# Designing a minibinder for a GntR family regulator

The target is a bacterial GntR family transcriptional regulator.

Target sequence: MEKLKLDIVTGKYLPGDKLPSVRDLANEASVNPNTMQRAFSELEREGLVYTQRTNGRFITEDTDLIDLLKQKMAFDSISQFLKSMQQLGFSGEETLQMLREALKEETA

Starting binder sequence: SSKERLERSIKDLKKLIKFLKKQLKQSKKRLKEKGGKMSESSKKLLIEVIKEMEKIIKILEAMLKALEEKRASQ

Modelled complex:
Amino acid sequence: MEKLKLDIVTGKYLPGDKLPSVRDLANEASVNPNTMQRAFSELEREGLVYTQRTNGRFITEDTDLIDLLKQKMAFDSISQFLKSMQQLGFSGEETLQMLREALKEETA
Amino acid sequence: SSKERLERSIKDLKKLIKFLKKQLKQSKKRLKEKGGKMSESSKKLLIEVIKEMEKIIKILEAMLKALEEKRASQ
């Protein structure tokens, strides 16, 4: 689940934190519990979540892994942005100008 | 003017490509030097980061080439 990955990289769930139950997260995300259980299994397979028997599920304590995930998500977003601009028909010059104007507003 | 905006775009794009190539080189060095000490999940993510940076650089280089051709045709 991309929402859970985002919460991990932004620090809403910190390394070593205990996650809410599958049912609670499924309710919050408006998905059935089976869908949420599959998302947890995938996060555990990726090393982002671990299970302590009878104690629940926890965020990995591997901060290097979390940092790399953040980098991957950032570069994926950049790549998708560039692809979307090309599909909409914007030239490279137009794309750069739009970004320049947006950033200029922030530095004023 | 249109010509000044084109030159500025070329300059900015060259700087961005140079910056990303430096970042790519550092990431490849990390993989080569520390890859054996990384967890499999971390190593996989680093490889994916490297691949994505390479894709972005290729796109930016194509954009730069197009802008340089536009400049040469004016």
């Amino acid at each position: 689940m991309e929402k859970l990955k985002l919460d991990i990289v932004t620090g809403k769930y910190l390394p070593g934190d205990k996650l809410p139950s599958v049912r609670d997260l499924a309710n919050e995300a408006s998905v059935n519990p089976n869908t949420m259980q599959r998302a947890f299994s995938e996060l555990e397979r990726e090393g982002l979540v671990y299970t302590q028997r009878t104690n629940g599920r926890f965020i990995t304590e591997d901060t290097d892994l979390i940092d790399l995930l953040k980098q991957k998500m950032a570069f994926d977003s950049i790549s998708q942005f560039l692809k979307s601009m090309q599909q909409l028909g914007f030239s490279g010059e137009e794309t750069l100008q739009m970004l320049r104007e947006a950033l200029k507003e922030e530095t004023a | 003017s249109s010509k000044e905006r084109l030159e500025r775009s070329i300059k900015d794009l060259k700087k961005l490509i140079k910056f990303l190539k430096k970042q790519l080189k550092q990431s490849k060095k990390r993989l080569k030097e520390k890859g054996g000490k990384m967890s499999e999940s971390s190593k996989k993510l680093l490889i994916e980061v490297i691949k994505e940076m390479e894709k972005i650089i290729k796109i930016l280089e194509a954009m730069l080439k197009a802008l340089e051709e536009k400049r040469a045709s004016q």

Every verdict on binding, like the structure behind it, is computed rather than measured.

## Helix 1 and the first half of helix 2

Problem: How does L20→F, in the binder's helix 1, compare with the starting design?

Solution: Predicted affinity rises. L20 only grazes target F75, whereas F20 packs against both F75 and I78, so the larger ring probably reaches this hydrophobic patch better. Binder S9, I59 and L60 also gain contacts. This design becomes the current lead, and each further design is built on the lead of the moment and compared with it.

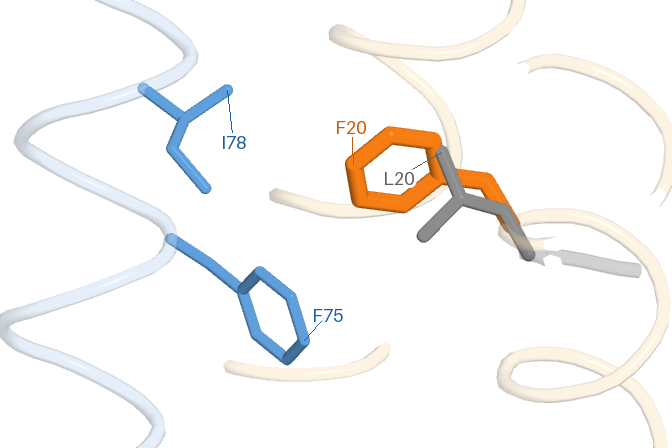
L20→F beside target F75 and I78, with the old side chain gray, the new one orange and target residues blue. Throughout, dashed lines are the polar contacts of just the one model drawn; a bond that most other predictions lack is treated as absent in the text.

Problem: What does E48→W do in binder helix 2?

Solution: Predicted affinity falls sharply. Both side chains lie against target K72, and the tryptophan gains no new partner. A glutamate plausibly suits that positive neighbor better than a bulky, uncharged ring does.

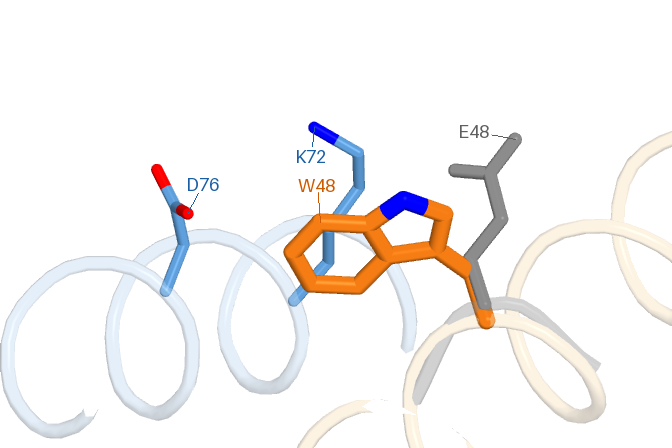
E48→W with target K72 and D76.

Problem: What follows from R5→Y, near the start of helix 1?

Solution: The design is expected to be a much weaker binder. R5 makes only glancing contact with target E93, while Y5 packs against it. The added contact may fail to compensate for losing a positive charge near that acidic residue.

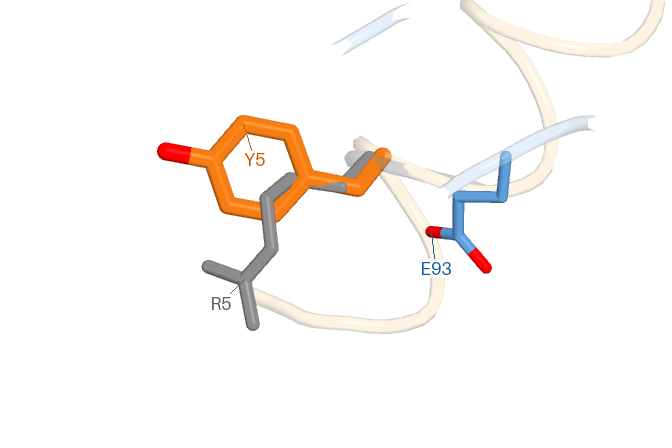
R5→Y with target E93.

Problem: How does R8→K + L13→F + L45→K fare?

Solution: Predicted affinity is lower. Binder position 8 keeps a positive charge near target R100, and F13 adds target G92 to its contact with L96. Binder K45 meets the same target residues as L45 did (L65, L68, L69 and K72). Placing a charge among leucines and beside another lysine may be costly, despite new polar contacts elsewhere, but no single substitution can be blamed.

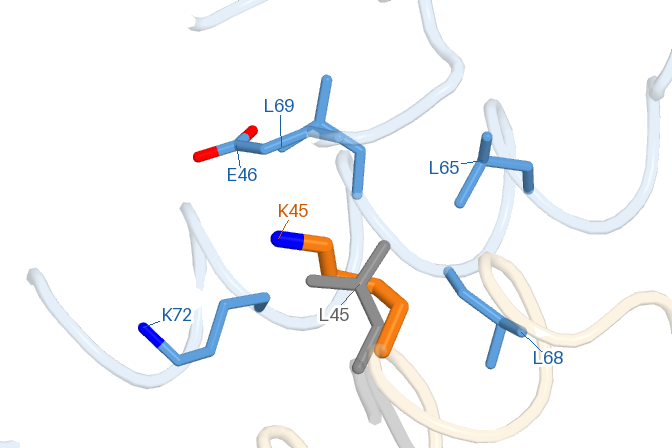
L45→K with target E46, L65, L68, L69 and K72.

## Along helix 2

Problem: What happens with I59→Q?

Solution: This substitution is predicted to improve binding. I59 rests on target L82 and Q86. Q59 keeps the L82 contact and hydrogen-bonds to both the side chain and the backbone of target S79, suggesting that an amide suits this partly polar spot. The current lead now carries L20→F + I59→Q.

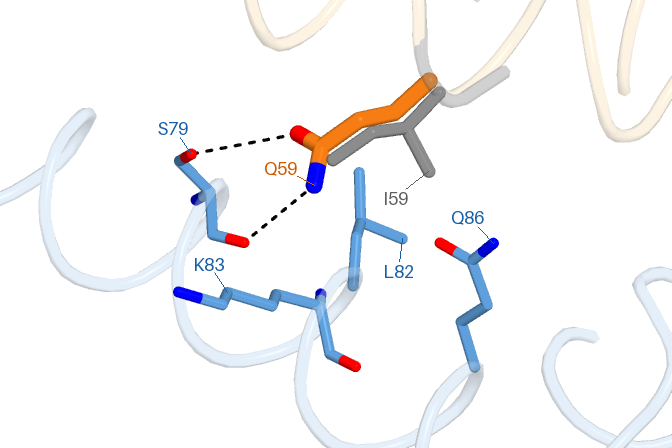
I59→Q with target S79, L82, K83 and Q86.

Problem: What is the effect of L16→M + S39→V + L67→Q?

Solution: Predicted affinity is far lower. Binder M16, like L16, only brushes target L96. In the binder's loop, V39 loses the serine's faint contact with target D62, and in helix 2, position 67 shifts from target E93 to G92. Binder S41, E52 and K55 also lose packing contacts. The effects of the substitutions cannot be separated.

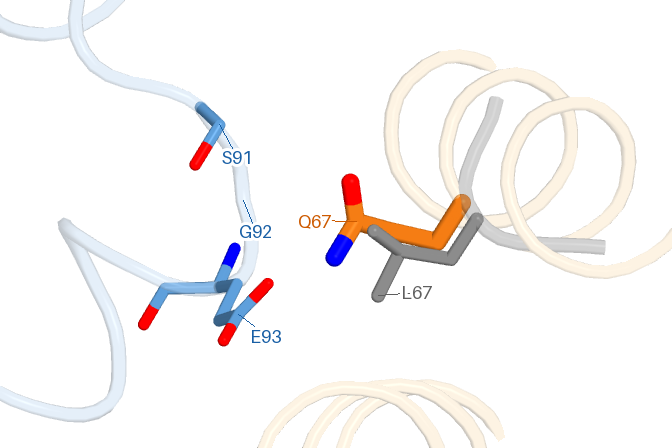
L67→Q with target S91, G92 and E93.

Problem: How does S42→K, early in helix 2, compare with the current lead?

Solution: Predicted affinity is about the same. S42 scarcely reaches the target, while K42 forms salt bridges with target D62 and D64 and lies along L65 and L68. Surface salt bridges may gain little over contact with water. The substitution is not carried forward from this design.

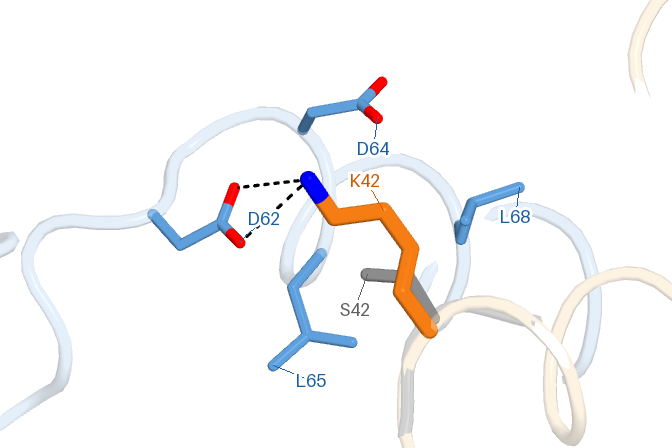
S42→K with target D62, D64, L65 and L68.

Problem: What does S42→V do at the same position?

Solution: It is predicted to impair binding. V42 packs against target L65, which the serine only skims, and binder E52 loses its packing against target S79. Valine's branched side chain is poorly suited to helices and offers nothing to the nearby acids, either of which could contribute.

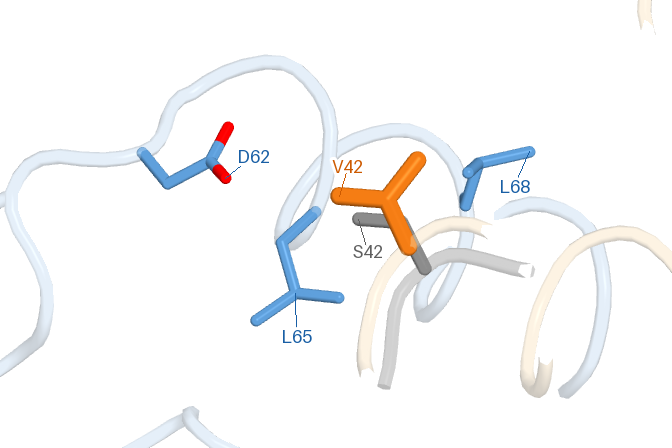
S42→V with target D62, L65 and L68.

Problem: What comes of I56→Q, midway along helix 2?

Solution: Predicted affinity falls steeply. I56 sits against target F75, I78 and S79, but Q56 hardly engages them, and binder V49 and E52 lose contacts too. This site appears to need a nonpolar side chain, although glutamine is favored just one turn away at binder position 59.

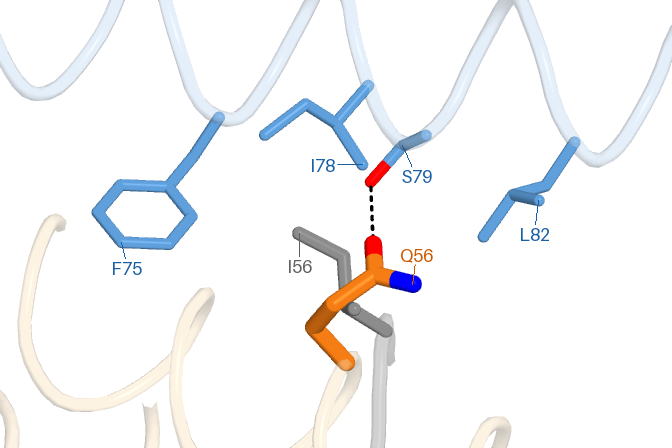
I56→Q with target F75, I78, S79 and L82.

Problem: How does L67→M fare, late in helix 2?

Solution: Predicted affinity holds steady. M67 keeps the leucine's contact with target E93 and adds G92, while binder S9, L13 and K55 lose contacts. Gains and losses may cancel, and the current lead keeps L67.

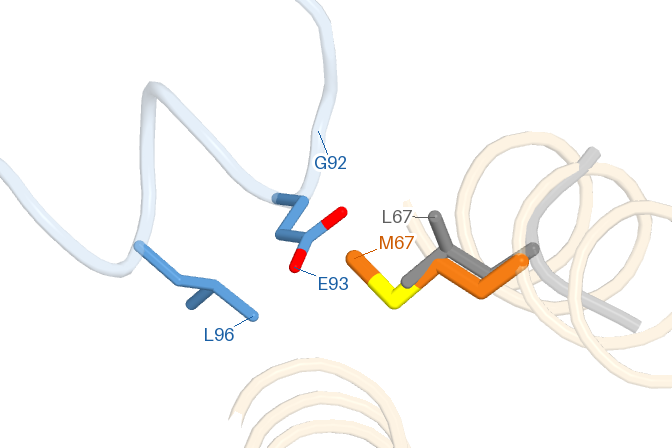
L67→M with target G92, E93 and L96.

## Across both binder helices

Problem: What results from L6→F + E48→P + M63→I?

Solution: A far weaker binder is expected. In the current lead, L6 grazes target E93, E48 lies against target K72, and M63 contacts target L82 and G92. The variant cannot be placed reliably on the target, so its contacts are unknown. Proline inside helix 2 is a plausible culprit because it interrupts backbone hydrogen bonding, but it is not tested alone.

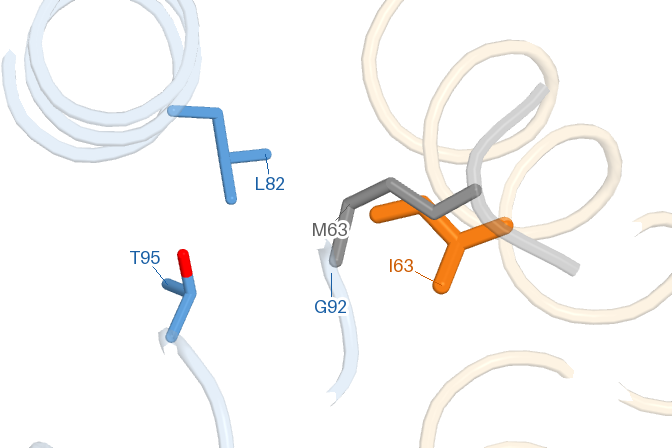
M63→I with target L82, G92 and T95.

Problem: What does S9→N + L45→G + L46→F do?

Solution: Predicted affinity is much lower. Beforehand, binder S9 contacts target E93, binder L45 nestles among target L65, L68, L69 and K72, and binder L46 meets target L68. No dependable bound arrangement emerges afterward. Glycine removes a well-packed side chain and tends to loosen helices, a likely cost, though the other substitutions may also matter.

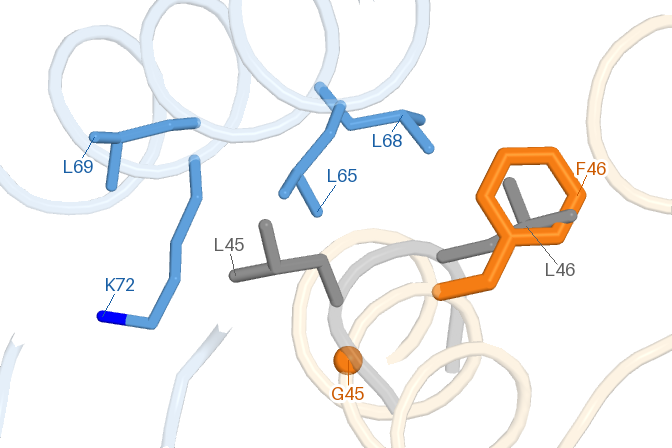
L45→G + L46→F, laid onto the earlier design's pose, with target L65, L68, L69 and K72.

Problem: What is the effect of S73→A, near the binder's C-terminus?

Solution: Predicted affinity is essentially unchanged. Neither side chain makes lasting contact with the target, which probably explains the indifference. The current lead retains S73.

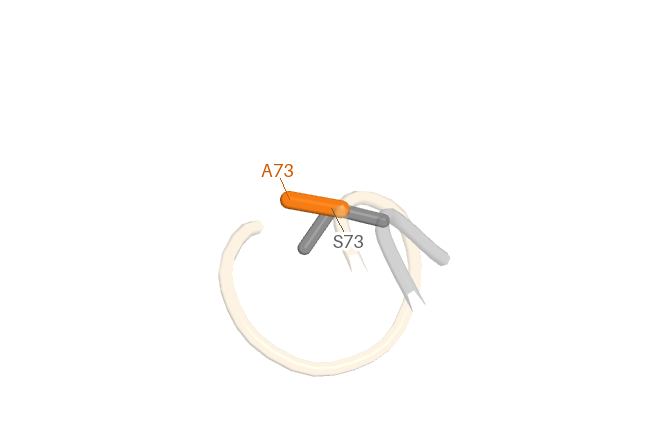
S73→A, with no target residue close enough to be drawn.

## Around target F75 and L82

Problem: How does E52→I in binder helix 2 compare with the current lead?

Solution: Predicted affinity stays level. E52 packs against target F75, D76 and S79 and hydrogen-bonds to S79, but shares the negative charge of D76. I52 instead contacts target K72, F75 and D76. Relief from repulsion may offset the lost hydrogen bond. E52 stays.

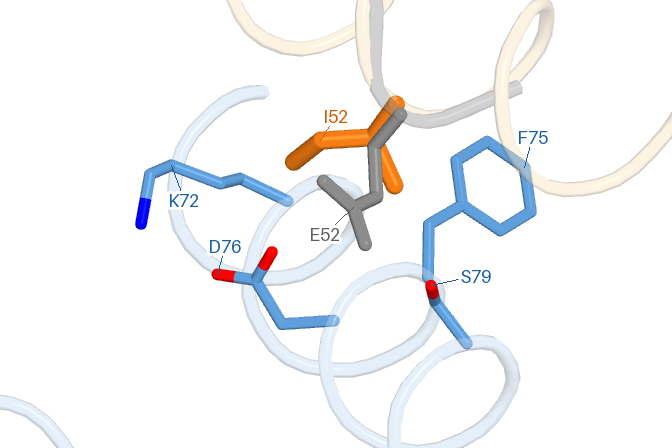
E52→I with target K72, F75, D76 and S79.

Problem: What happens with L60→N, two turns farther along?

Solution: It is predicted to impair binding severely. L60 packs against target L82, which N60 hardly reaches, and binder Q59 loses its hydrogen bond to the backbone of target S79. Despite contacts gained elsewhere, a short polar side chain seems a poor partner for the target leucine.

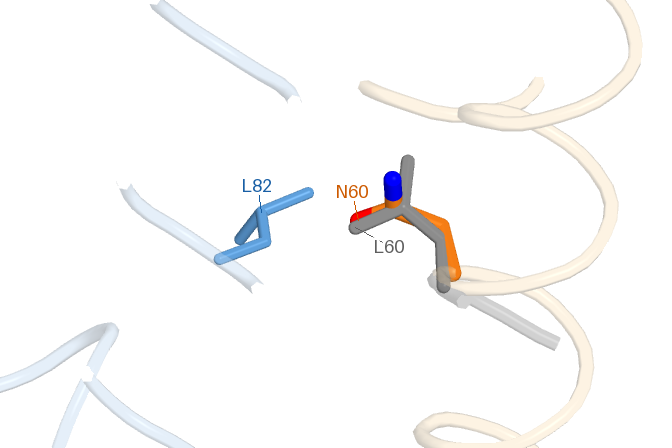
L60→N with target L82.

## The ends and center of the interface

Problem: How does S41→P + S42→K + M53→A, all in helix 2, fare?

Solution: Predicted affinity is higher. Binder S41 hydrogen-bonds to the backbone of target E46 and touches L65, whereas P41 packs against E46. Binder K42 gains a salt bridge with target D62 and firmer contact with L65 and L68. Binder A53 keeps the methionine's contact with target F75. Meanwhile, binder F20 regains target I78, binder Q23 meets target F75 and hydrogen-bonds to Q71, and binder E52 loses target S79.

Proline is often tolerated at the start of a helix, and the smaller alanine may let helix 1 approach the target. Still, none can be credited individually, and S42→K alone is neutral. All three join the current lead.

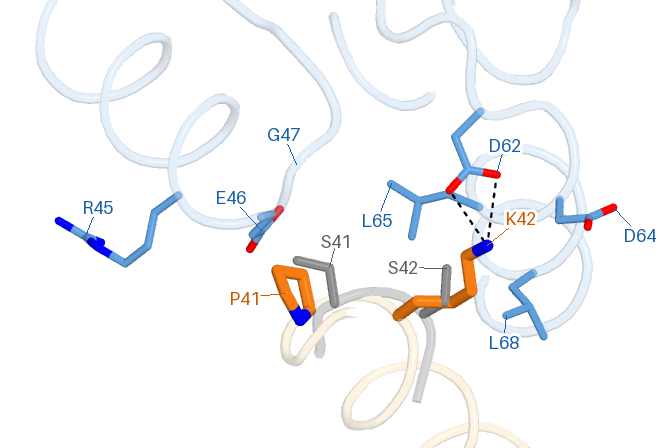
S41→P + S42→K with target R45, E46, G47, D62, D64, L65 and L68.

Problem: What follows from R8→Q + A62→G + S73→A?

Solution: Predicted affinity shows no clear change. Binder Q8 removes a like charge beside target R100 but also gives up most of the arginine's contact with it, perhaps an even trade. Binder positions 62 and 73 have no consistent target partner before or after. None is kept.

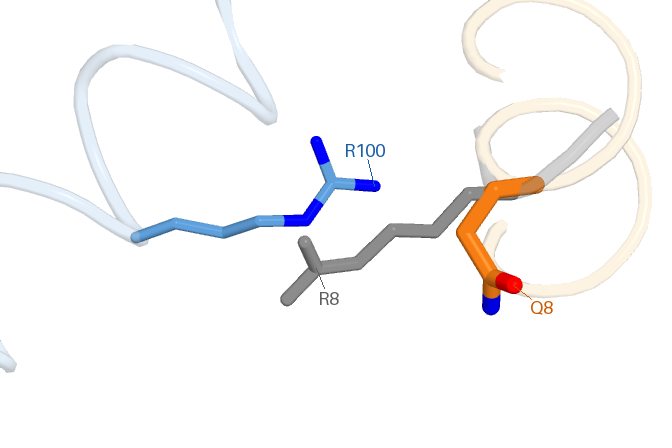
R8→Q with target R100.

Problem: What does R5→K + R8→Q + L67→M do?

Solution: The design is expected to bind about as well as the current lead, which stands. Binder K5 preserves the positive charge and faint contact near target E93, consistent with a role for charge there. Binder Q8 again withdraws from target R100, and M67 again adds target G92 while binder S9 and L13 lose contacts.

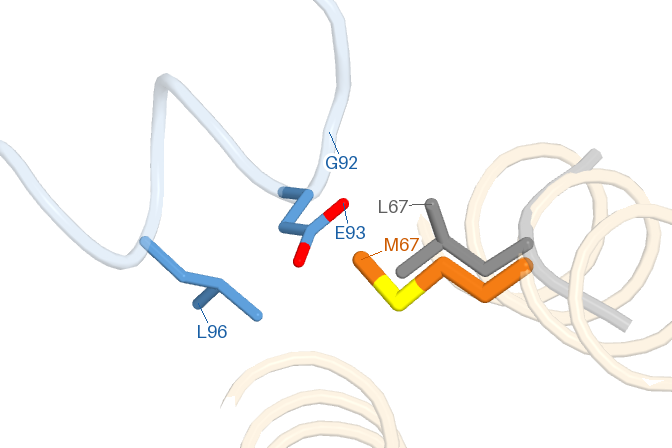
L67→M with target G92, E93 and L96.

## The whole interface

The best design overall carries L20→F + S41→P + S42→K + M53→A + I59→Q. Its predicted affinity is far higher than that of the starting design, and its interface is modelled with confidence.

Final binder sequence: SSKERLERSIKDLKKLIKFFKKQLKQSKKRLKEKGGKMSEPKKKLLIEVIKEAEKIIKQLEAMLKALEEKRASQ

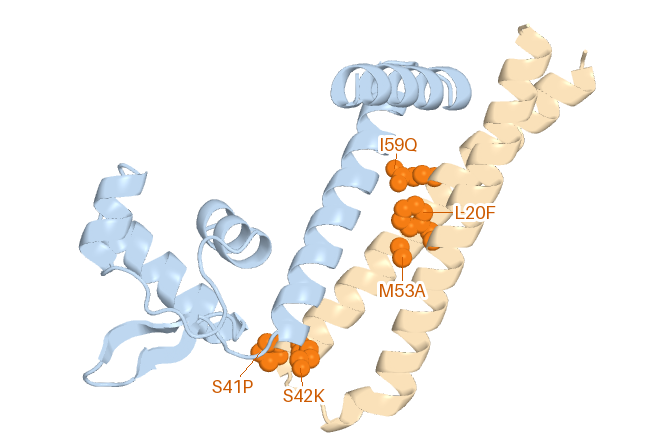
The final complex, with the target pale blue, the binder pale orange and side chains that differ from the start as orange spheres.

The predictions favor a hydrophobic binder face over target F75, I78 and L82, with an aromatic ring at binder position 20 and sizable nonpolar side chains at 56 and 60. Alanine suffices at 53 in the combination tried. Binder L45 and L46 cover the target's leucine patch around L68, though neither is varied alone.

Around this core, the predictions favor glutamine at binder position 59 to hydrogen-bond with target S79, glutamate over tryptophan at 48 beside target K72, and a positive side chain at 5 near target E93. Binder D12, K42 and K70 form salt bridges with target R100, D62 and E93, respectively, while binder positions 8, 52 and 73 tolerate some change.

The substitutions to avoid, by these predictions, are polar amides at binder positions 56 and 60, bulky aromatics at 5 and 48, and valine at 42. With less certainty, the same goes for lysine or glycine at 45 and for proline within helix 2 rather than at its start.